A phenylalanine on a beta strand is the only aromatic residue in this binding site, which belongs to a bacterial DUF1902 domain-containing protein. The binder is an antibody Fv. Every structure here is computed, and every change in binding is a model's judgement of the interface, with nothing measured.

Target: MRQVTVSAFWDDEANVWVAESDDVPGLVTEAESIEKLTQKLQVLIPELIGLAGGRHELADVHLRIERHLELAV

Starting antibody: VH: EVQLQQSGPELVKPGASVKISCKASGYTFTSRHTNWVKQSHGKSLEWIGDIDRLYGETSYNQKFKARATLTVDKSSSTAYMELRSLTSEDSAVYYCVKKIPDPEDGLQAIVWGTGTTVTVSS VL: DIVMTQSPASLAVSLGQRATISCRASKSVAINGINVLHWYQQKPGQPPKLLIYLGTRLASGVPVRFSGSGSGTDFTLNIHPVEEEDVATYYCQHTVKGPQTFGSGTKLEIK

The two are predicted to dock like this:
Amino acid sequence: MRQVTVSAFWDDEANVWVAESDDVPGLVTEAESIEKLTQKLQVLIPELIGLAGGRHELADVHLRIERHLELAV
Amino acid sequence: EVQLQQSGPELVKPGASVKISCKASGYTFTSRHTNWVKQSHGKSLEWIGDIDRLYGETSYNQKFKARATLTVDKSSSTAYMELRSLTSEDSAVYYCVKKIPDPEDGLQAIVWGTGTTVTVSS
Amino acid sequence: DIVMTQSPASLAVSLGQRATISCRASKSVAINGINVLHWYQQKPGQPPKLLIYLGTRLASGVPVRFSGSGSGTDFTLNIHPVEEEDVATYYCQHTVKGPQTFGSGTKLEIK
């Protein structure tokens, strides 16, 4: 099983989640919500991995999500 | 259309420092990383380093590590490169470079800044 | 460091013919089978413009007469047919890891 880590961060200028991965070079995408981001990843990751021309069984995708909040205390 | 707008040309003396800005415009989003590239005499391209705007983490080409500092502004679309202890060999055009989703297929585009000419003269 | 060796340094081609530019990496530029190699066109006074990314994918808005091939360490940029507007310098680059090095460039001219 191929292991893939995707990192997502919130872009407060664009109001979207931005995703990148060192395991899947060329993955640069965004979405309004994590649910929509996941839907995009399900399409884009196989397409990018398919550039290798290999047939693979499964990929285990670990999605790491980070957002910074500034709160008055 | 995404554009990376860089600060204007710099004429500086040896031993001085220069700080170049790079601001994205006309975009809905850009990737976390801003890369910096030096082009000497209109030919030789050298990667200087990159900065991750989310964490502020940097990676440098060892050639530049002692003299270069990459930063980002908290207000977000502006990255900076400072180069210290300038010599005539630093006279070059400097570019910022970012990846974005390709607008047609959603995969990848690589966008280069407008370039900043630095001239180091006595 | 991964060294990118680009050849030839200059190339003169007749209009309508094929131009072939080679780029060789000292180590594989593949991550999980994805070739992390890009081709750029640069005209005087302009920043580089992306032509081909990930070895073979045509960038948006780039004419289909540009094509990339190769894998691992050996890559080729083809221009067919060559047009007047293709007079420029061409660079390959890997972005596998730092330093993200470039080839030395190939200057294309029309003969």

Numbering runs sequentially along each chain. Antibody residues are marked heavy or light, and all others belong to the target. Each mutant is built on, and compared with, the best design so far.

## Mutant 1: Light 36 and 57

Light Val36 rests on Pro25, while light Arg57 forms a salt bridge with Glu47 and touches Leu51. Is binding preserved on changing light valine 36 to threonine and light arginine 57 to lysine?

Prediction: Yes, essentially preserved. The similarly shaped threonine keeps Pro25. The lysine hardly reaches Glu47, so that salt bridge seems dispensable here.

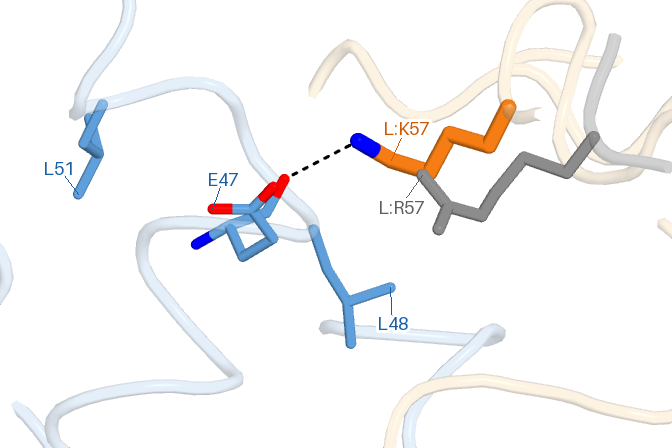
Light arginine 57 to lysine beside Glu47 and Leu51, with the old side chain gray, the new one orange and target residues blue. The close-ups each come from a single predicted structure, whose polar contacts are dashed; only those that persist from model to model count as bonds in the text.

## Mutant 2: Light 31 and 33

Light Ile31 lies against Pro25, and light Gly33 grazes Leu51 and Ala52. Would you keep light isoleucine 31 to lysine with light glycine 33 to methionine?

Prediction: Either way; binding hardly shifts. The lysine retains Pro25 and hydrogen-bonds to the Asp22 backbone, and the methionine meets Ala52. Losing the hydrogen bond from heavy His33 to Glu20 may offset these additions.

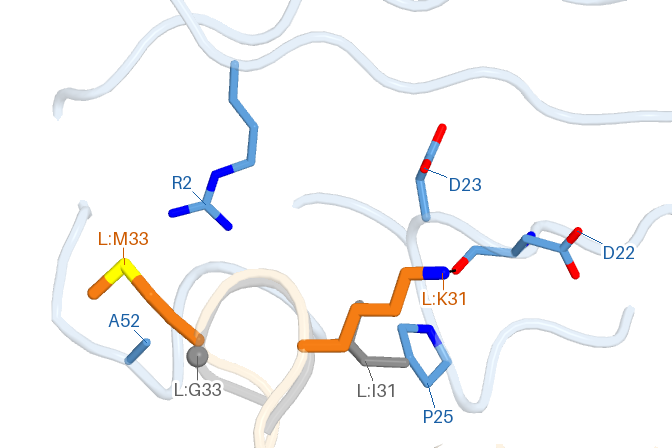
Light isoleucine 31 to lysine and glycine 33 to methionine, near Asp22, Pro25 and Ala52.

## Mutant 3: Heavy 53, light 33

Heavy Arg53 pairs with Asp11, and light Gly33 only skims the target. Is heavy arginine 53 to lysine with light glycine 33 to isoleucine a gain, a loss or neutral?

Prediction: Neutral. The lysine keeps the salt bridge, suggesting either positive side chain serves. The isoleucine reaches Arg2 and Ile49 without evident benefit.

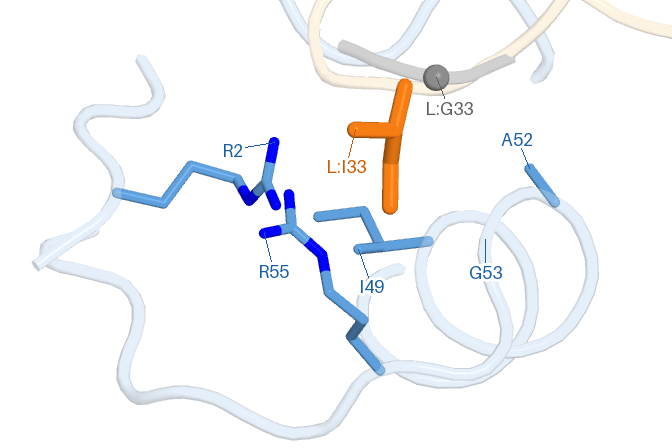
Light glycine 33 to isoleucine, near Arg2 and Ile49.

## Mutant 4: Light 32 and 34

Light Asn32 hydrogen-bonds to the Asp23 backbone, and light Ile34 nestles against Val24, Pro25 and Leu48. Does binding survive light asparagine 32 to isoleucine with light isoleucine 34 to glutamate?

Prediction: No, it falls sharply. The model cannot place the antibody reliably, so there are no contacts to read. Removing a hydrogen-bonding side chain and putting charge into a greasy patch could both hurt.

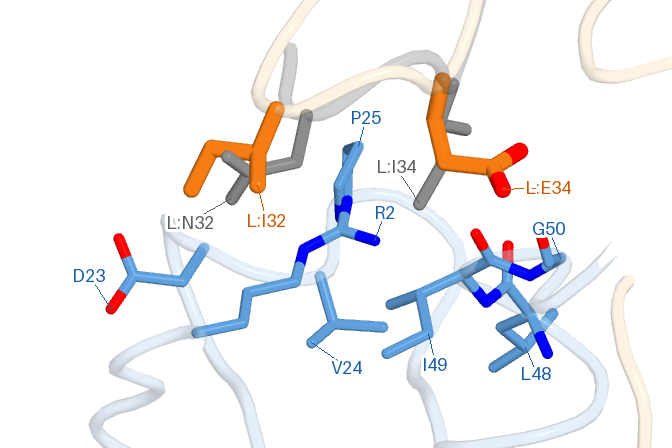
Light asparagine 32 to isoleucine and isoleucine 34 to glutamate, near Asp23, Val24, Pro25 and Leu48.

## Mutant 5: Light 31 and 33

Light Ile31 touches Pro25, and light Gly33 brushes Leu51 and Ala52. Would you keep or drop light isoleucine 31 to glutamine with light glycine 33 to alanine?

Prediction: Either way; binding stays about level. The glutamine holds Pro25, and the alanine grazes Arg2 and Ala52. Both positions appear tolerant.

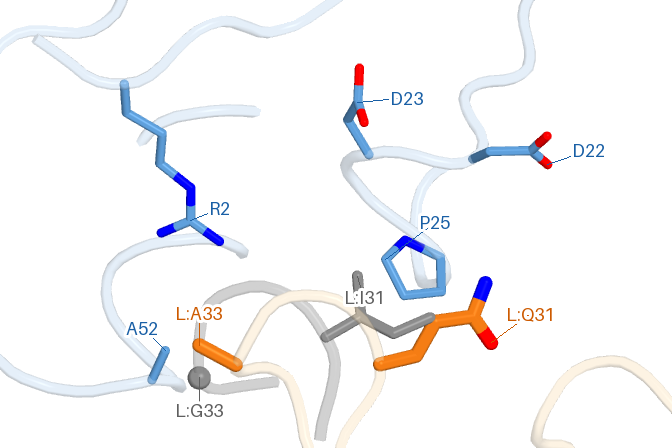
Light isoleucine 31 to glutamine and glycine 33 to alanine, near Arg2, Pro25 and Ala52.

## Mutant 6: Heavy 55 and 106

Heavy Tyr55 packs against and hydrogen-bonds to Glu66, while heavy Gly106 skims Val28 and Leu44. How would you label heavy tyrosine 55 to serine with heavy glycine 106 to asparagine?

Prediction: Gain, and both substitutions carry forward. The serine only grazes Phe9, and the asparagine is as peripheral as the glycine was. Heavy Arg32 picks up Val18 and heavy Leu54 picks up Asp11, but the contacts do not clearly explain the improvement.

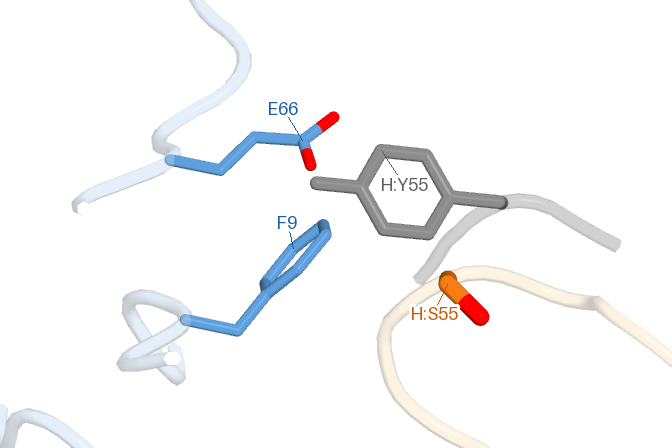
Heavy tyrosine 55 to serine, with Phe9 and Glu66.

## Mutant 7: Heavy 30, light 32

Heavy Thr30 has no stable contact, and light Asn32 bonds to the Asp23 backbone. Is binding preserved with heavy threonine 30 to leucine and light asparagine 32 to isoleucine?

Prediction: No, it is greatly reduced. The leucine brushes Val18, and the isoleucine trades the hydrogen bond for contact with Arg2. Both mutants with this isoleucine fare badly, hinting that the position needs polarity, though neither isolates it.

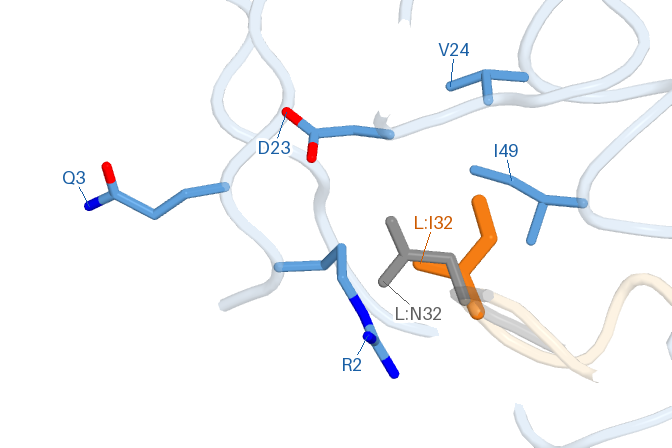
Light asparagine 32 to isoleucine, near Arg2 and Asp23.

## Mutant 8: Heavy 107, light 34

Heavy Leu107 sits on Glu47 and Leu48, and light Ile34 on Val24, Pro25, Leu48 and Ile49. Would you keep heavy leucine 107 to phenylalanine with light isoleucine 34 to aspartate?

Prediction: Drop it; binding suffers badly. The phenylalanine adds Leu44. The aspartate pairs with Arg2 but retains only Pro25 of its hydrophobic partners. That lost packing is a plausible cause, although heavy Arg32 also loses its salt bridge to Glu20.

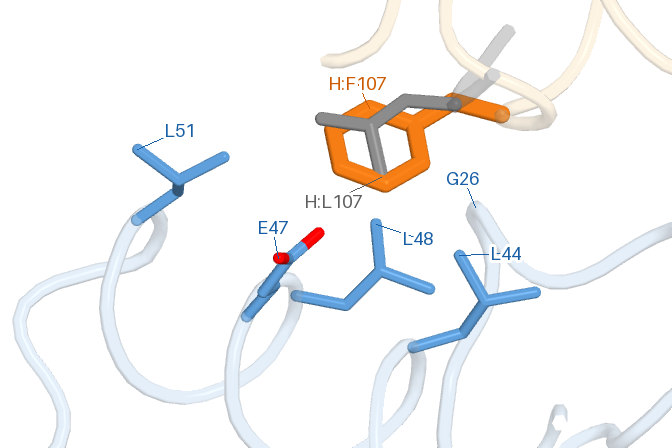
Heavy leucine 107 to phenylalanine, near Leu44, Glu47 and Leu48.

## Mutant 9: Heavy 32, light 57

Heavy Arg32 lies across Phe9 and Val18 and pairs with Glu20, while light Arg57 holds Glu47. Gain, loss or neutral for heavy arginine 32 to histidine with light arginine 57 to lysine?

Prediction: A large loss. The histidine keeps Phe9 and Val18 and bonds to Glu20 through its backbone, but both salt bridges disappear. The lysine was tolerated in mutant 1, so suspicion falls on the histidine, whose ring may suit this spot less than a flexible chain.

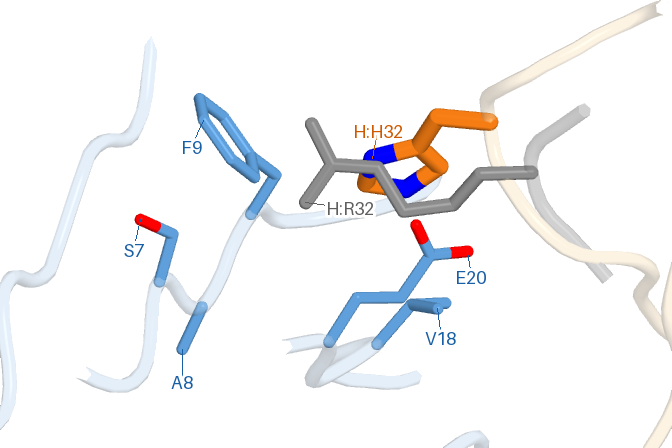
Heavy arginine 32 to histidine, with Phe9, Val18 and Glu20.

## Mutant 10: Heavy 54, light 32

Heavy Leu54 touches Phe9, Asp11 and Val18, and light Asn32 bonds to the Asp23 backbone. Does binding hold with heavy leucine 54 to isoleucine and light asparagine 32 to glutamine?

Prediction: No, it is reduced. The isoleucine keeps only Phe9. The glutamine bonds to Asp23 and Arg2, while light Ile34 slips off Leu48. Thinner packing may matter, but neither substitution can be singled out.

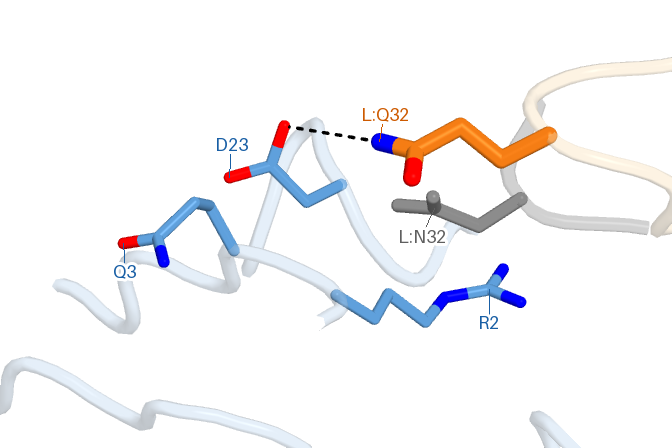
Light asparagine 32 to glutamine, near Arg2 and Asp23.

## Mutant 11: Heavy 29 and 32

Heavy Phe29 now has no steady partner, and heavy Arg32 spans Phe9, Val18 and Glu20. Would you keep heavy phenylalanine 29 to alanine with heavy arginine 32 to lysine?

Prediction: Keep it; binding improves, making this the best design so far. The alanine barely meets the target. The lysine packs against Phe9 and Glu20, with a backbone hydrogen bond to Glu20 but no salt bridge. Heavy Thr30 gains a backbone bond to Asp11, and heavy Tyr27 and Ser77 reach Glu13. Less bulk may let the loop settle closer.

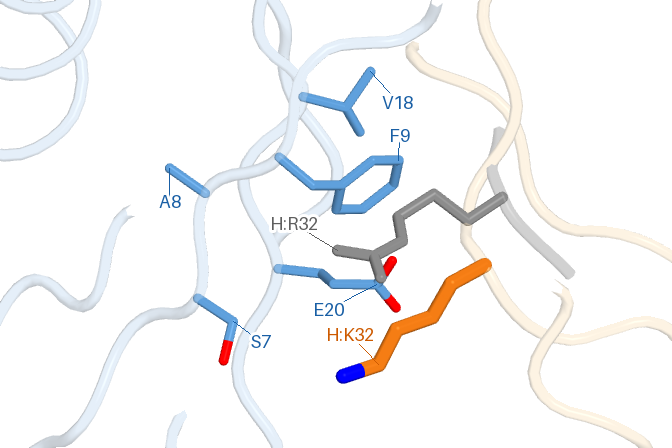
Heavy arginine 32 to lysine, with Phe9, Val18 and Glu20.

## Mutant 12: Heavy 34 and 108

Heavy Thr34 makes no lasting contact. Heavy Gln108 touches Gly26 and Val28 and bonds to Gly26 backbone to backbone. How would you label heavy threonine 34 to valine with heavy glutamine 108 to glutamate?

Prediction: Neutral. The contacts are unchanged, probably because a main-chain hydrogen bond depends little on the side chain.

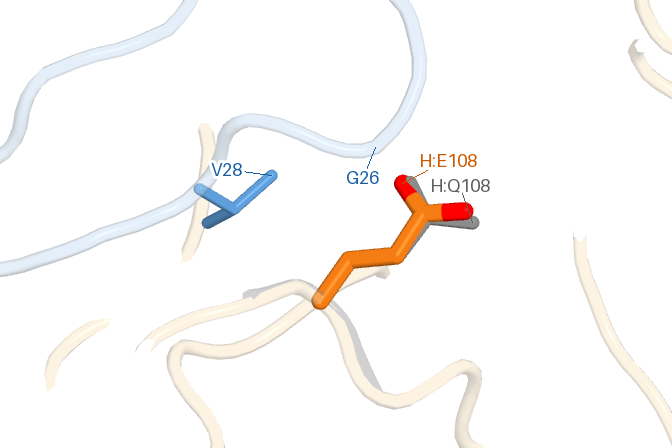
Heavy glutamine 108 to glutamate, beside Gly26 and Val28.

## Mutant 13: Heavy 29 and 107

Heavy Ala29 skims Asp11, Ala14, Val16 and Val18, and heavy Leu107 rests on Leu48. Is binding preserved with heavy alanine 29 to phenylalanine and heavy leucine 107 to asparagine?

Prediction: No, it drops steeply. The ring reaches Val16, Val18 and Glu30, but heavy Tyr27, Thr30 and Ser77 lose contacts with Asp11 or Glu13. The polar asparagine leaves Leu48. Both loop displacement and lost hydrophobic contact could contribute.

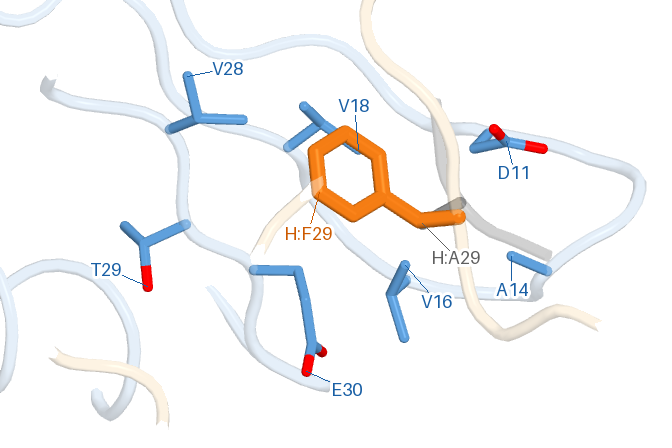
Heavy alanine 29 to phenylalanine, near Val16, Val18 and Glu30.

## Mutant 14: Heavy 27, light 32

Heavy Tyr27 leans on Glu13, and light Asn32 bonds to the Asp23 backbone. Keep or drop heavy tyrosine 27 to methionine with light asparagine 32 to lysine?

Prediction: Either way; binding barely moves. The methionine just brushes Glu13 and Ala14. The lysine forms a salt bridge with Asp23 and hydrogen bonds with Arg2 and Gln3, perhaps making up for lost packing.

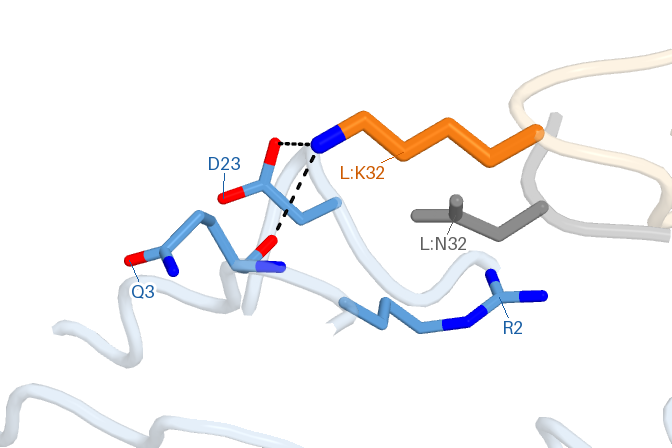
Light asparagine 32 to lysine, with Arg2, Gln3 and Asp23.

## Mutant 15: Heavy 54 and 106

Heavy Leu54 touches Phe9. Heavy Asn106 now hydrogen-bonds to Thr29 and Lys40 and packs against Leu44. Gain, loss or neutral for heavy leucine 54 to isoleucine with heavy asparagine 106 to aspartate?

Prediction: Neutral. The isoleucine keeps Phe9. The aspartate gains a salt bridge with Lys40 but loses the Thr29 bond, apparently an even trade.

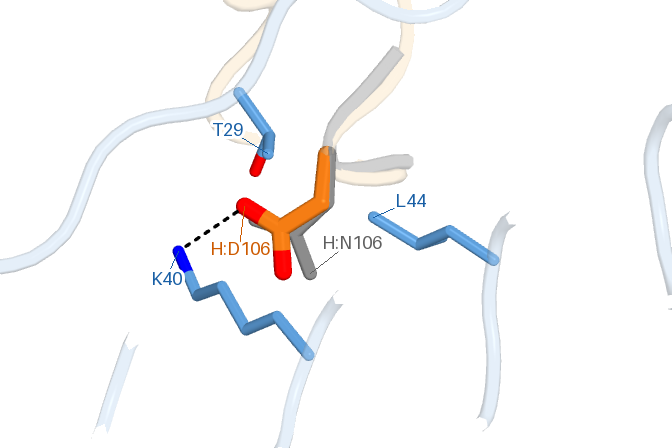
Heavy asparagine 106 to aspartate, near Thr29, Lys40 and Leu44.

## Mutant 16: Heavy 29 and 32

Heavy Ala29 lightly touches the region from Asp11 to Val18, and heavy Lys32 engages Phe9 and Glu20. Does binding survive heavy alanine 29 to tyrosine with heavy lysine 32 to tyrosine?

Prediction: No, it is much weaker. Heavy Tyr29 only grazes Asp11, and heavy Tyr32 keeps the packing but loses the Glu20 hydrogen bond. The same neighbouring contacts with Asp11 and Glu13 vanish as in mutant 13, again suggesting crowding.

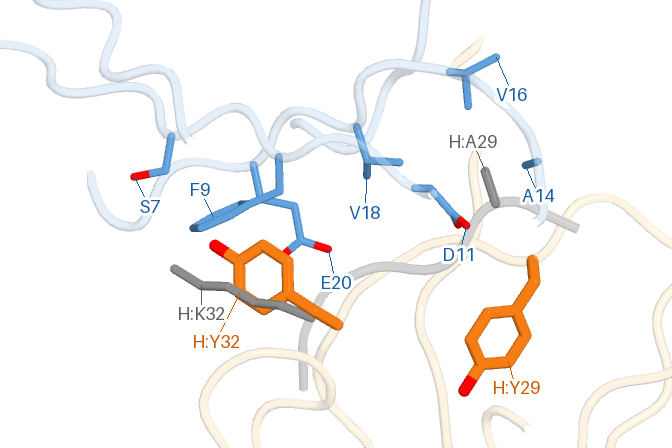
Heavy alanine 29 to tyrosine and lysine 32 to tyrosine, near Phe9, Asp11 and Glu20.

## What the target wants

The best design overall is mutant 11, predicted to bind far better than the start, with a confidently modelled interface. It carries four heavy substitutions: phenylalanine 29 to alanine, arginine 32 to lysine, tyrosine 55 to serine and glycine 106 to asparagine.

Final antibody: VH: EVQLQQSGPELVKPGASVKISCKASGYTATSKHTNWVKQSHGKSLEWIGDIDRLSGETSYNQKFKARATLTVDKSSSTAYMELRSLTSEDSAVYYCVKKIPDPEDNLQAIVWGTGTTVTVSS VL: DIVMTQSPASLAVSLGQRATISCRASKSVAINGINVLHWYQQKPGQPPKLLIYLGTRLASGVPVRFSGSGSGTDFTLNIHPVEEEDVATYYCQHTVKGPQTFGSGTKLEIK

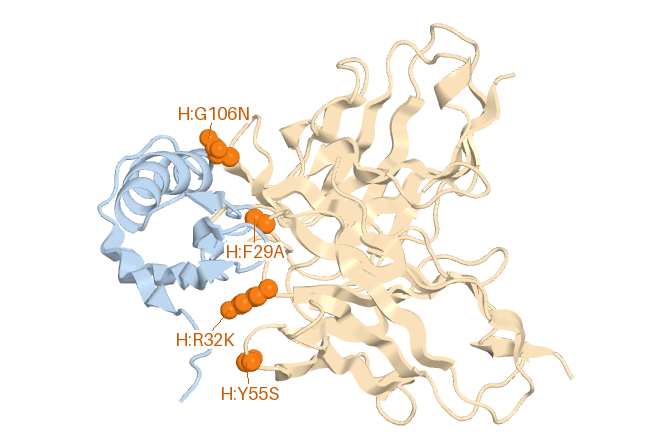
The final complex, with the target pale blue, the antibody pale orange and side chains that differ from the start as orange spheres.

Because substitutions came in pairs, single-position preferences remain inferences. Along the Phe9 strand, the predictions favor a small heavy 29, a flexible, positive heavy 32 beside Glu20, an aliphatic heavy 54 on Phe9 and a positive heavy 53 facing Asp11. Serine suffices at heavy 55. Asparagine or aspartate at heavy 106 meets Lys40, and the backbone of heavy 108 holds Gly26.

Around Pro25 and Leu48, they favor hydrophobic side chains at light 34 and heavy 107, with asparagine or lysine at light 32 beside Asp23. Light 31 and 33 are permissive. The predictions argue against rings at heavy 29 and 32, acids at light 34, isoleucine at light 32, and giving up hydrophobic packing for a salt bridge.